An asparagine on one helix of the target, a Streptomyces helix-turn-helix transcriptional regulator, offers a polar foothold beside a run of leucine and valine side chains. The starting design, a 78-residue minibinder with three helices, lays its second helix across it. All structures and binding outcomes here are computed predictions, with no affinity measurements behind them.

Target sequence: MTRFIGHVTDEPDAYRPSDAPRHNSVLVDLVAGLISHELDAEAALPPETRIRNLVLTIRSFILHNLHDPRLTPQTVAAAHHISSRHLHRLFQQEGVTVAALIRHRRLDKARRDLVDPALLDTPGQTIAARCGFTTSAHFSRAFRAAYGISPSEYRKAGLSTDSGRARQGRTCATPAR

Starting binder sequence: SMNDVFKFLKKLKKLSKNSSNDYYIILFRQTKIRLTKLFRKKIKEKRKKIEENDDDDDSDQAAYSKLISLYFELQEII

Co-folded model of the target and the binder:
Amino acid sequence: MTRFIGHVTDEPDAYRPSDAPRHNSVLVDLVAGLISHELDAEAALPPETRIRNLVLTIRSFILHNLHDPRLTPQTVAAAHHISSRHLHRLFQQEGVTVAALIRHRRLDKARRDLVDPALLDTPGQTIAARCGFTTSAHFSRAFRAAYGISPSEYRKAGLSTDSGRARQGRTCATPAR
Amino acid sequence: SMNDVFKFLKKLKKLSKNSSNDYYIILFRQTKIRLTKLFRKKIKEKRKKIEENDDDDDSDQAAYSKLISLYFELQEII
Repeated sequence: MTRFIGHVTDEPDAYRPSDAPRHNSVLVDLVAGLISHELDAEAALPPETRIRNLVLTIRSFILHNLHDPRLTPQTVAAAHHISSRHLHRLFQQEGVTVAALIRHRRLDKARRDLVDPALLDTPGQTIAARCGFTTSAHFSRAFRAAYGISPSEYRKAGLSTDSGRARQGRTCATPAR
Repeated sequence: SMNDVFKFLKKLKKLSKNSSNDYYIILFRQTKIRLTKLFRKKIKEKRKKIEENDDDDDSDQAAYSKLISLYFELQEII
């Protein structure tokens, strides 16, 4: 495995285009065996570690799918082949519901995008849609509930107070509620 | 290890963009396609095994979770 990989990358002119299909087949077979090894090692971990790894995987899945309005606790559970009850139990120990986590991550992403200099010409409605919100009214209400001001007010304030600082300088502010 | 495979794929991607040798372009393109298919097949098989067993088998869930994690890592590279 390592010798084969090392040869391919270490000698860039050693191989002809006609060698590629054969080498691809060898690589795919080796990867299949490595996957089996990794899965066996994961199954042997202590239960607490397996639970933590599952939670981290679910958190990563949520972050990568925020844009999809179909992302719900139910679809998260289905994607990981666990029951909604199981998913709820996992996140009780985290102190946050999955629905709240999804909402908070969407709002945080939208907040950052609203004051991103690269997105100045992008309407707030478009930013909300890219963050998985289906209606502007819902987005505005959720944003105000979380941050205390409307998305348009936040954008205006953030753009007028930015003195060459990265857009993150005010992203940690939480409305008093 | 799968980490070595991911390092290799990153190097292969760079070689496919920078090299005049079509070997690297062909190898990367085919590997991208076939590895994606391999992972999707493994995910489907493991999902089916979990559904056929009504028990909450922690080892099957752990294996499935790891497989999903590896697949996401692959997708970040290709």

## Variant 1

Changing the binder's F to I at position 39, Q to V at position 61 and F to R at position 72 lowers predicted affinity. In helix 3, V61 trades a hydrogen bond to the backbone of target H81 for contact with target I82 and H86. Binder I39 still meets target I35, and binder R72 only grazes target H81. No single change can be blamed.

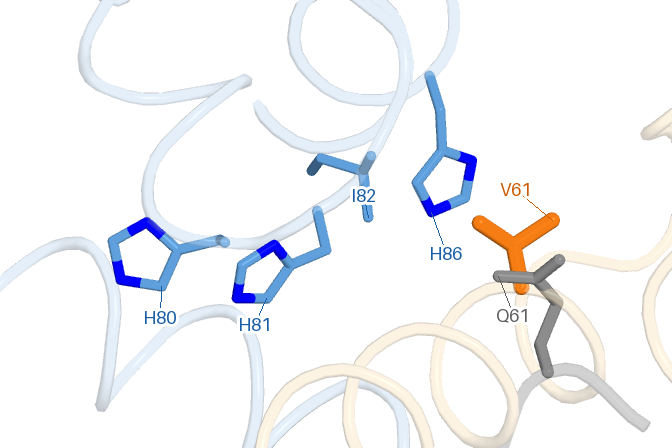
Q to V at position 61 near target H81, I82 and H86, with the old side chain gray, the new one orange and target residues blue. In every panel, a dashed line is a polar contact in that particular model; the text goes by what most predictions agree on, which may be fewer bonds.

## Variant 2

With Q to R at position 61, A to L at position 63 and L to S at position 67, the design ranks higher. Binder R61 leaves the target H81 backbone to hydrogen-bond with target H86. The longer L63 lies against target E42 and A43 instead of L39, which binder S67 still touches. Helix 3 may fit better as a result, and all three changes carry forward.

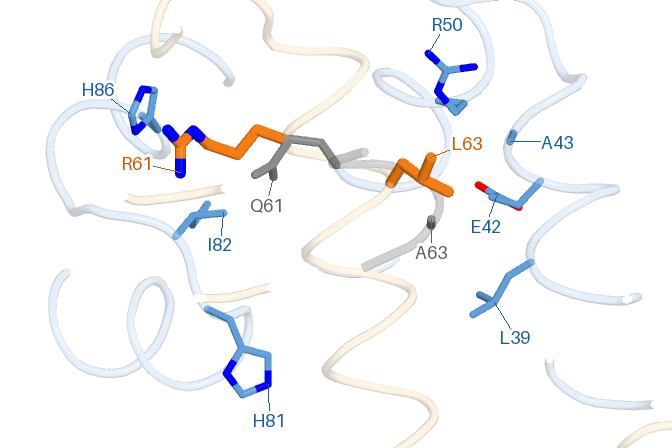
Q to R at position 61 and A to L at position 63, with target L39, E42, A43 and H86.

## Variant 3

L to F at position 27 and D to G at position 55 make a far poorer predicted binder than the best design so far. In helix 2, the new ring reaches target F4 and V8 but loses A20, so it may fit less well than leucine. Loop position 55 has no stable contact either way, although nearby binder D58 loses its salt bridge to target R89.

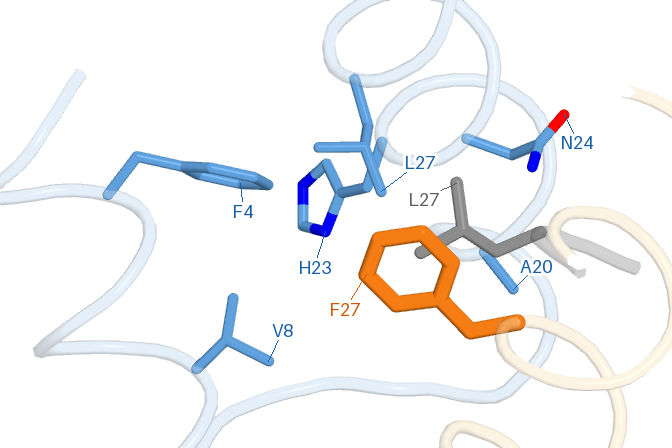
L to F at position 27 among target F4, V8, A20, H23, N24 and L27.

## Variant 4

Predicted affinity rises with D to E at position 4 and R to I at position 61. In helix 1, E4 gains contact with target M1. Binder I61 gives up the hydrogen bond to target H86 but rests on both that ring and target I82, a patch that plausibly suits a nonpolar side chain. Both changes are kept, and their contributions cannot be separated.

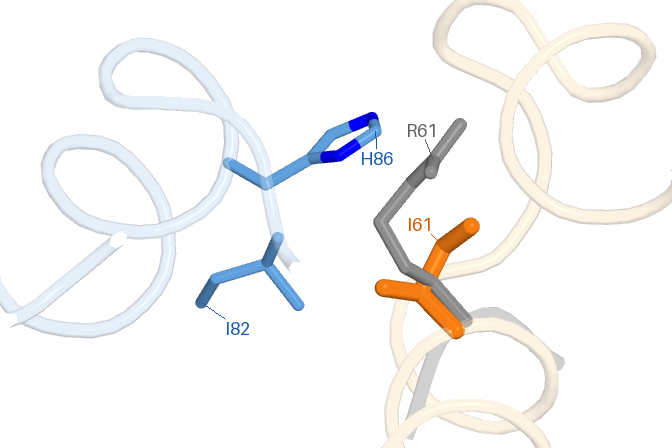
R to I at position 61 beside target I82 and H86.

## Variant 5

The variant with L to I at position 35 and I to V at position 61 ranks lower. Binder L35 spans target V28 and V31, whereas isoleucine, branching closer to the backbone, meets only V31. Binder V61 keeps target I82 and H86 with one carbon fewer. Either change could loosen the packing.

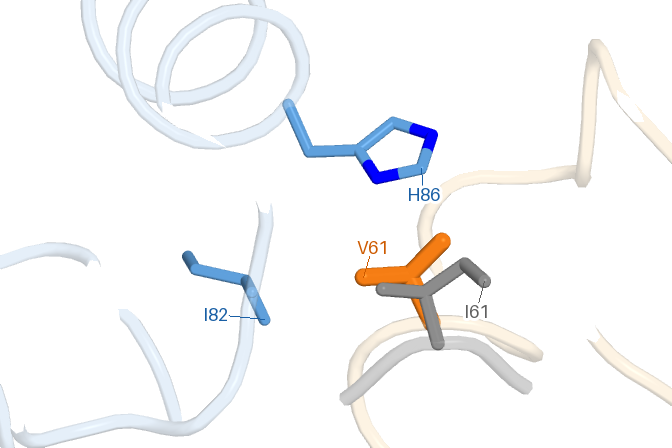
I to V at position 61 beside target I82 and H86.

## Variant 6

Q to L at position 30 and S to N at position 59 sharply reduce predicted affinity. Binder S59 sits against target P47 and I51 and hydrogen-bonds with R50; asparagine merely brushes target A43 and R50. Binder D58 also loses target I51 and L90, suggesting that the start of helix 3 is unseated. Binder L30 gains target P21 but loses a backbone hydrogen bond with N24.

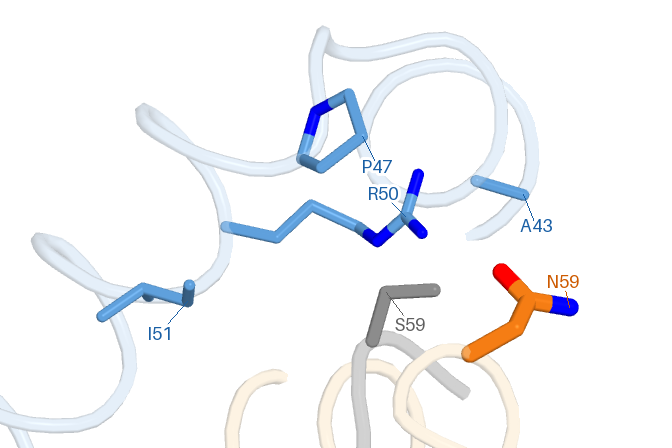
S to N at position 59 near target A43, P47, R50 and I51.

## Variant 7

After Y to F at position 23 and A to M at position 62, the design ranks far lower. The binder's ring stays among target Y15, R16, D19, A20 and H23 and adds V8, but without a hydroxyl it cannot hydrogen-bond to H23. Binder M62 adds target E42 to R50 and L54. The lost bond or crowding by methionine may outweigh these gains.

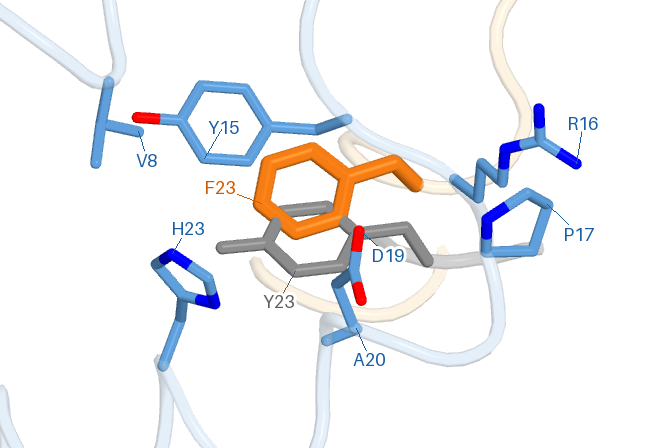
Y to F at position 23, surrounded by target residues including Y15, R16, D19, A20 and H23.

## Variant 8

F to I at position 8, Q to W at position 30 and L to W at position 35 yield a much poorer predicted binder. In helix 1, F8 covers target I5, V8, T9 and L27, while isoleucine reaches only I5. Binder W30 keeps target N24 and adds P21, and W35 swaps target V28 for I35. Two bulky rings may be hard to accommodate along helix 2.

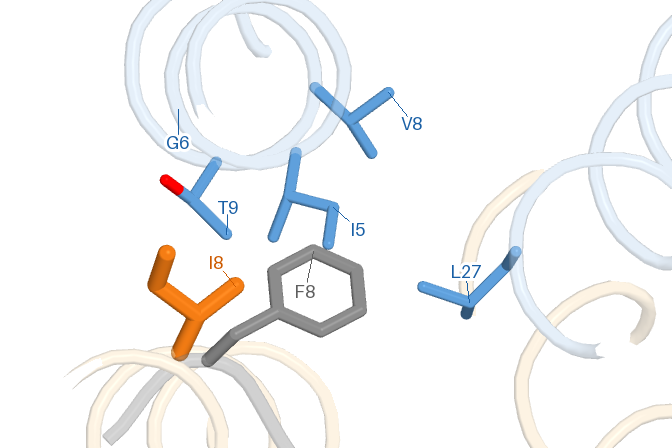
F to I at position 8 near target I5, V8, T9 and L27.

## Variant 9

Predicted affinity is far lower with L to F at position 35 and L to R at position 63. Binder F35 keeps target V28 and V31 and adds L27, so its contacts do not explain the drop. Binder R63 loses leucine's fit against target E42 and A43 and only skims E42 and R50, whose positive charge might repel it.

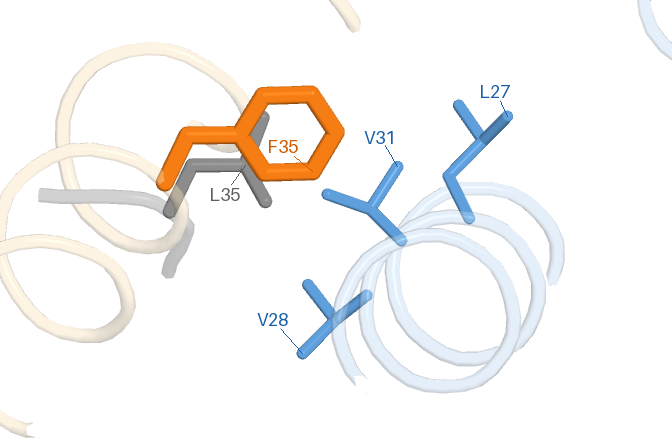
L to F at position 35 by target L27, V28 and V31, with the old binder laid onto the new pose.

## Variant 10

E to P at position 4, F to Y at position 8 and L to I at position 70 leave the ranking about the same. Binder P4 loses target M1, Y8 retains only target I5, and I70 touches target I35, E38 and L39 lightly. New contacts, including a backbone hydrogen bond between binder S1 and target E38, may compensate. The changes are not kept.

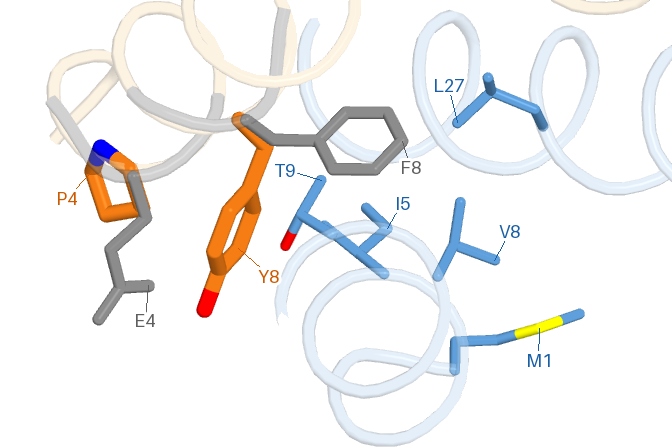
F to Y at position 8 and E to P at position 4, with target M1, I5, V8, T9 and L27.

## Variant 11

The pair L to V at position 38 and L to F at position 74 ranks far lower. The shorter V38 still meets target A32. Late in helix 3, however, F74 loses leucine's contact with target I35 and finds no lasting replacement. Both substitutes are nonpolar, so shape may be the problem.

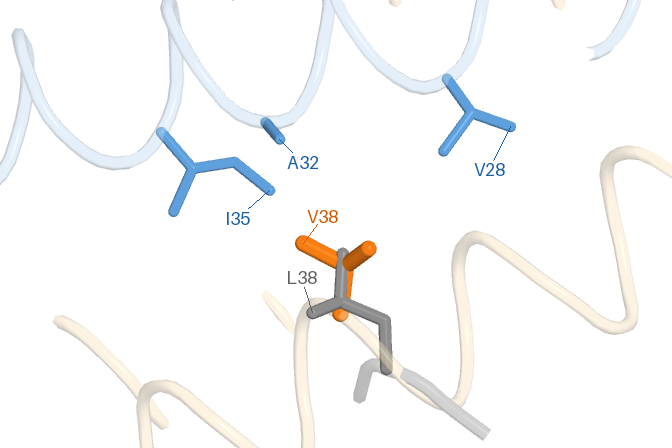
L to V at position 38 near target V28, A32 and I35.

## Variant 12

R to I at position 34, D to E at position 54 and S to G at position 65 give a poorer predicted binder. The longer E54 forms a salt bridge with target R85, which aspartate only grazes. But binder I34 keeps just target V28, losing arginine's hydrogen bonds to N24 and S25, and G65 loses serine's bond to the target H80 backbone. These losses may outweigh the bridge.

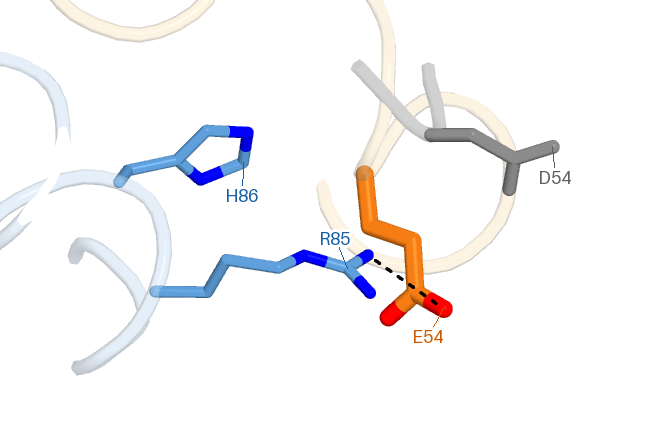
D to E at position 54 beside target R85 and H86.

## Variant 13

With F to V at position 8 and L to F at position 27, predicted affinity falls steeply. The binder shifts on the target, its V8 reaches only target I5, and its F27 again loses target A20. Both variants carrying F27 fare badly, suggesting that leucine fits better, though neither isolates that change.

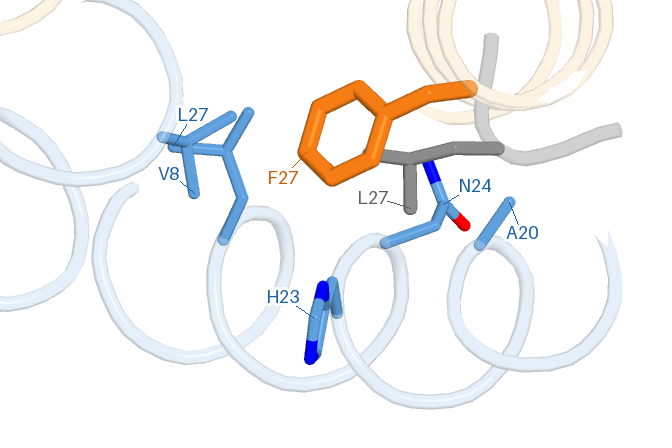
L to F at position 27 near target V8, A20, H23, N24 and L27.

## Variant 14

The design ranks lower with E to H at position 4 and S to D at position 59. Binder H4 loses target M1. Binder D59 keeps target P47 and I51 and replaces serine's hydrogen bonds to R50 with a salt bridge, but binder D60 loses its own bridge to R50. The adjacent aspartates may be competing for one arginine.

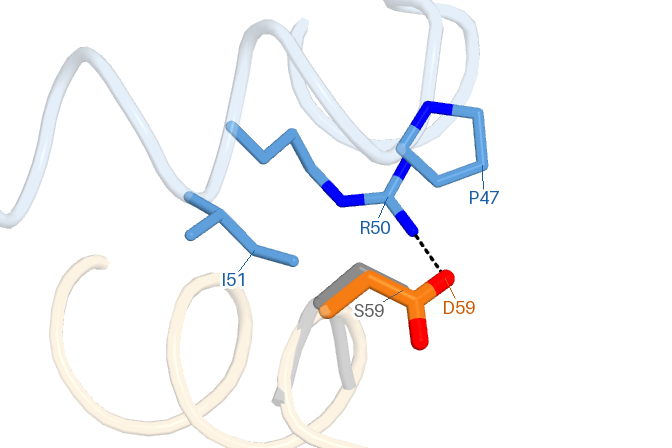
S to D at position 59 with target P47, R50 and I51.

## Variant 15

R to W at position 34 and S to N at position 65 lower predicted affinity. Binder N65 preserves the bond to the target H80 backbone and adds contact with L54. Binder W34 makes only glancing contact with target N24 and V28, and the binder's placement changes. As with isoleucine here, losing the hydrogen bonds to target N24 and S25 is a plausible cost.

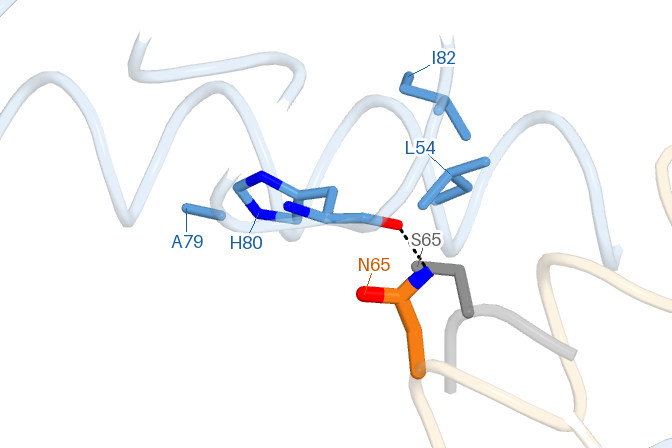
S to N at position 65 near target L54, A79, H80 and I82.

## Variant 16

Combining K to S at position 11, Y to D at position 23 and D to T at position 55 produces a far poorer predicted binder. Binder S11 loses the salt bridge to target D10, and T55 loses those that D55 now makes to target R85 and R89. Binder D23 leaves tyrosine's site around target H23 for P17 and S18. The binder moves, perhaps because several anchors go at once.

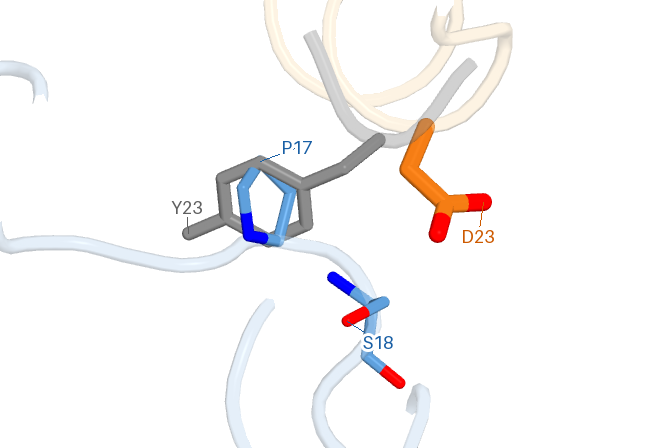
Y to D at position 23 by target P17 and S18, with the old binder laid onto the new pose.

## What the target wants

The best design overall is variant 4, which differs from the start by E4, I61, L63 and S67. It ranks far higher than the starting design, and its interface is predicted with confidence.

Final binder sequence: SMNEVFKFLKKLKKLSKNSSNDYYIILFRQTKIRLTKLFRKKIKEKRKKIEENDDDDDSDIALYSKSISLYFELQEII

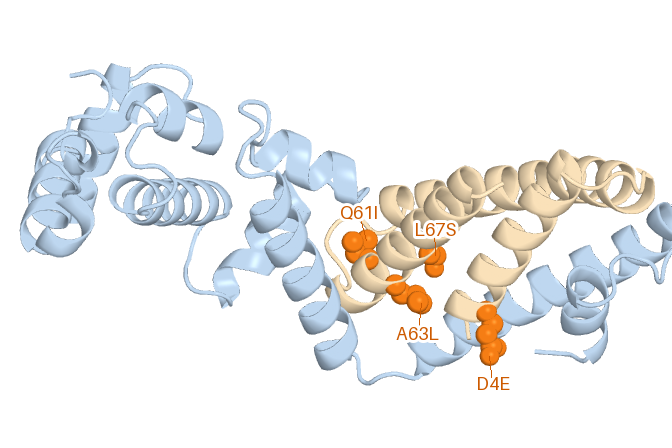
The final complex, with the target pale blue, the binder pale orange and side chains that differ from the start as orange spheres.

Every variant combines changes, so preferences at single positions are inferences. On binder helix 2, the predictions favor tyrosine at 23 to pack and hydrogen-bond with target H23, and arginine at 34 for target N24 and S25. Leucines at 27, 35 and 38 follow the target helix from A20 to A32. On helix 1, an aromatic ring at 8 appears to suit the surface at target I5, while position 4 looks more tolerant.

On binder helix 3, the predictions favor a small serine at 59 beside target R50, isoleucine at 61 on target I82 and H86, leucine at 63 on target E42 and A43, and leucine at 74 on target I35. Binder aspartates at 55, 58 and 60 complement the target's arginines.

The predictions argue against swapping the interface leucines of helix 2 for aromatic rings or beta-branched side chains, removing the hydrogen bonds at 23 and 34, or enlarging position 59. An extra contact or salt bridge does not by itself make a better predicted binder.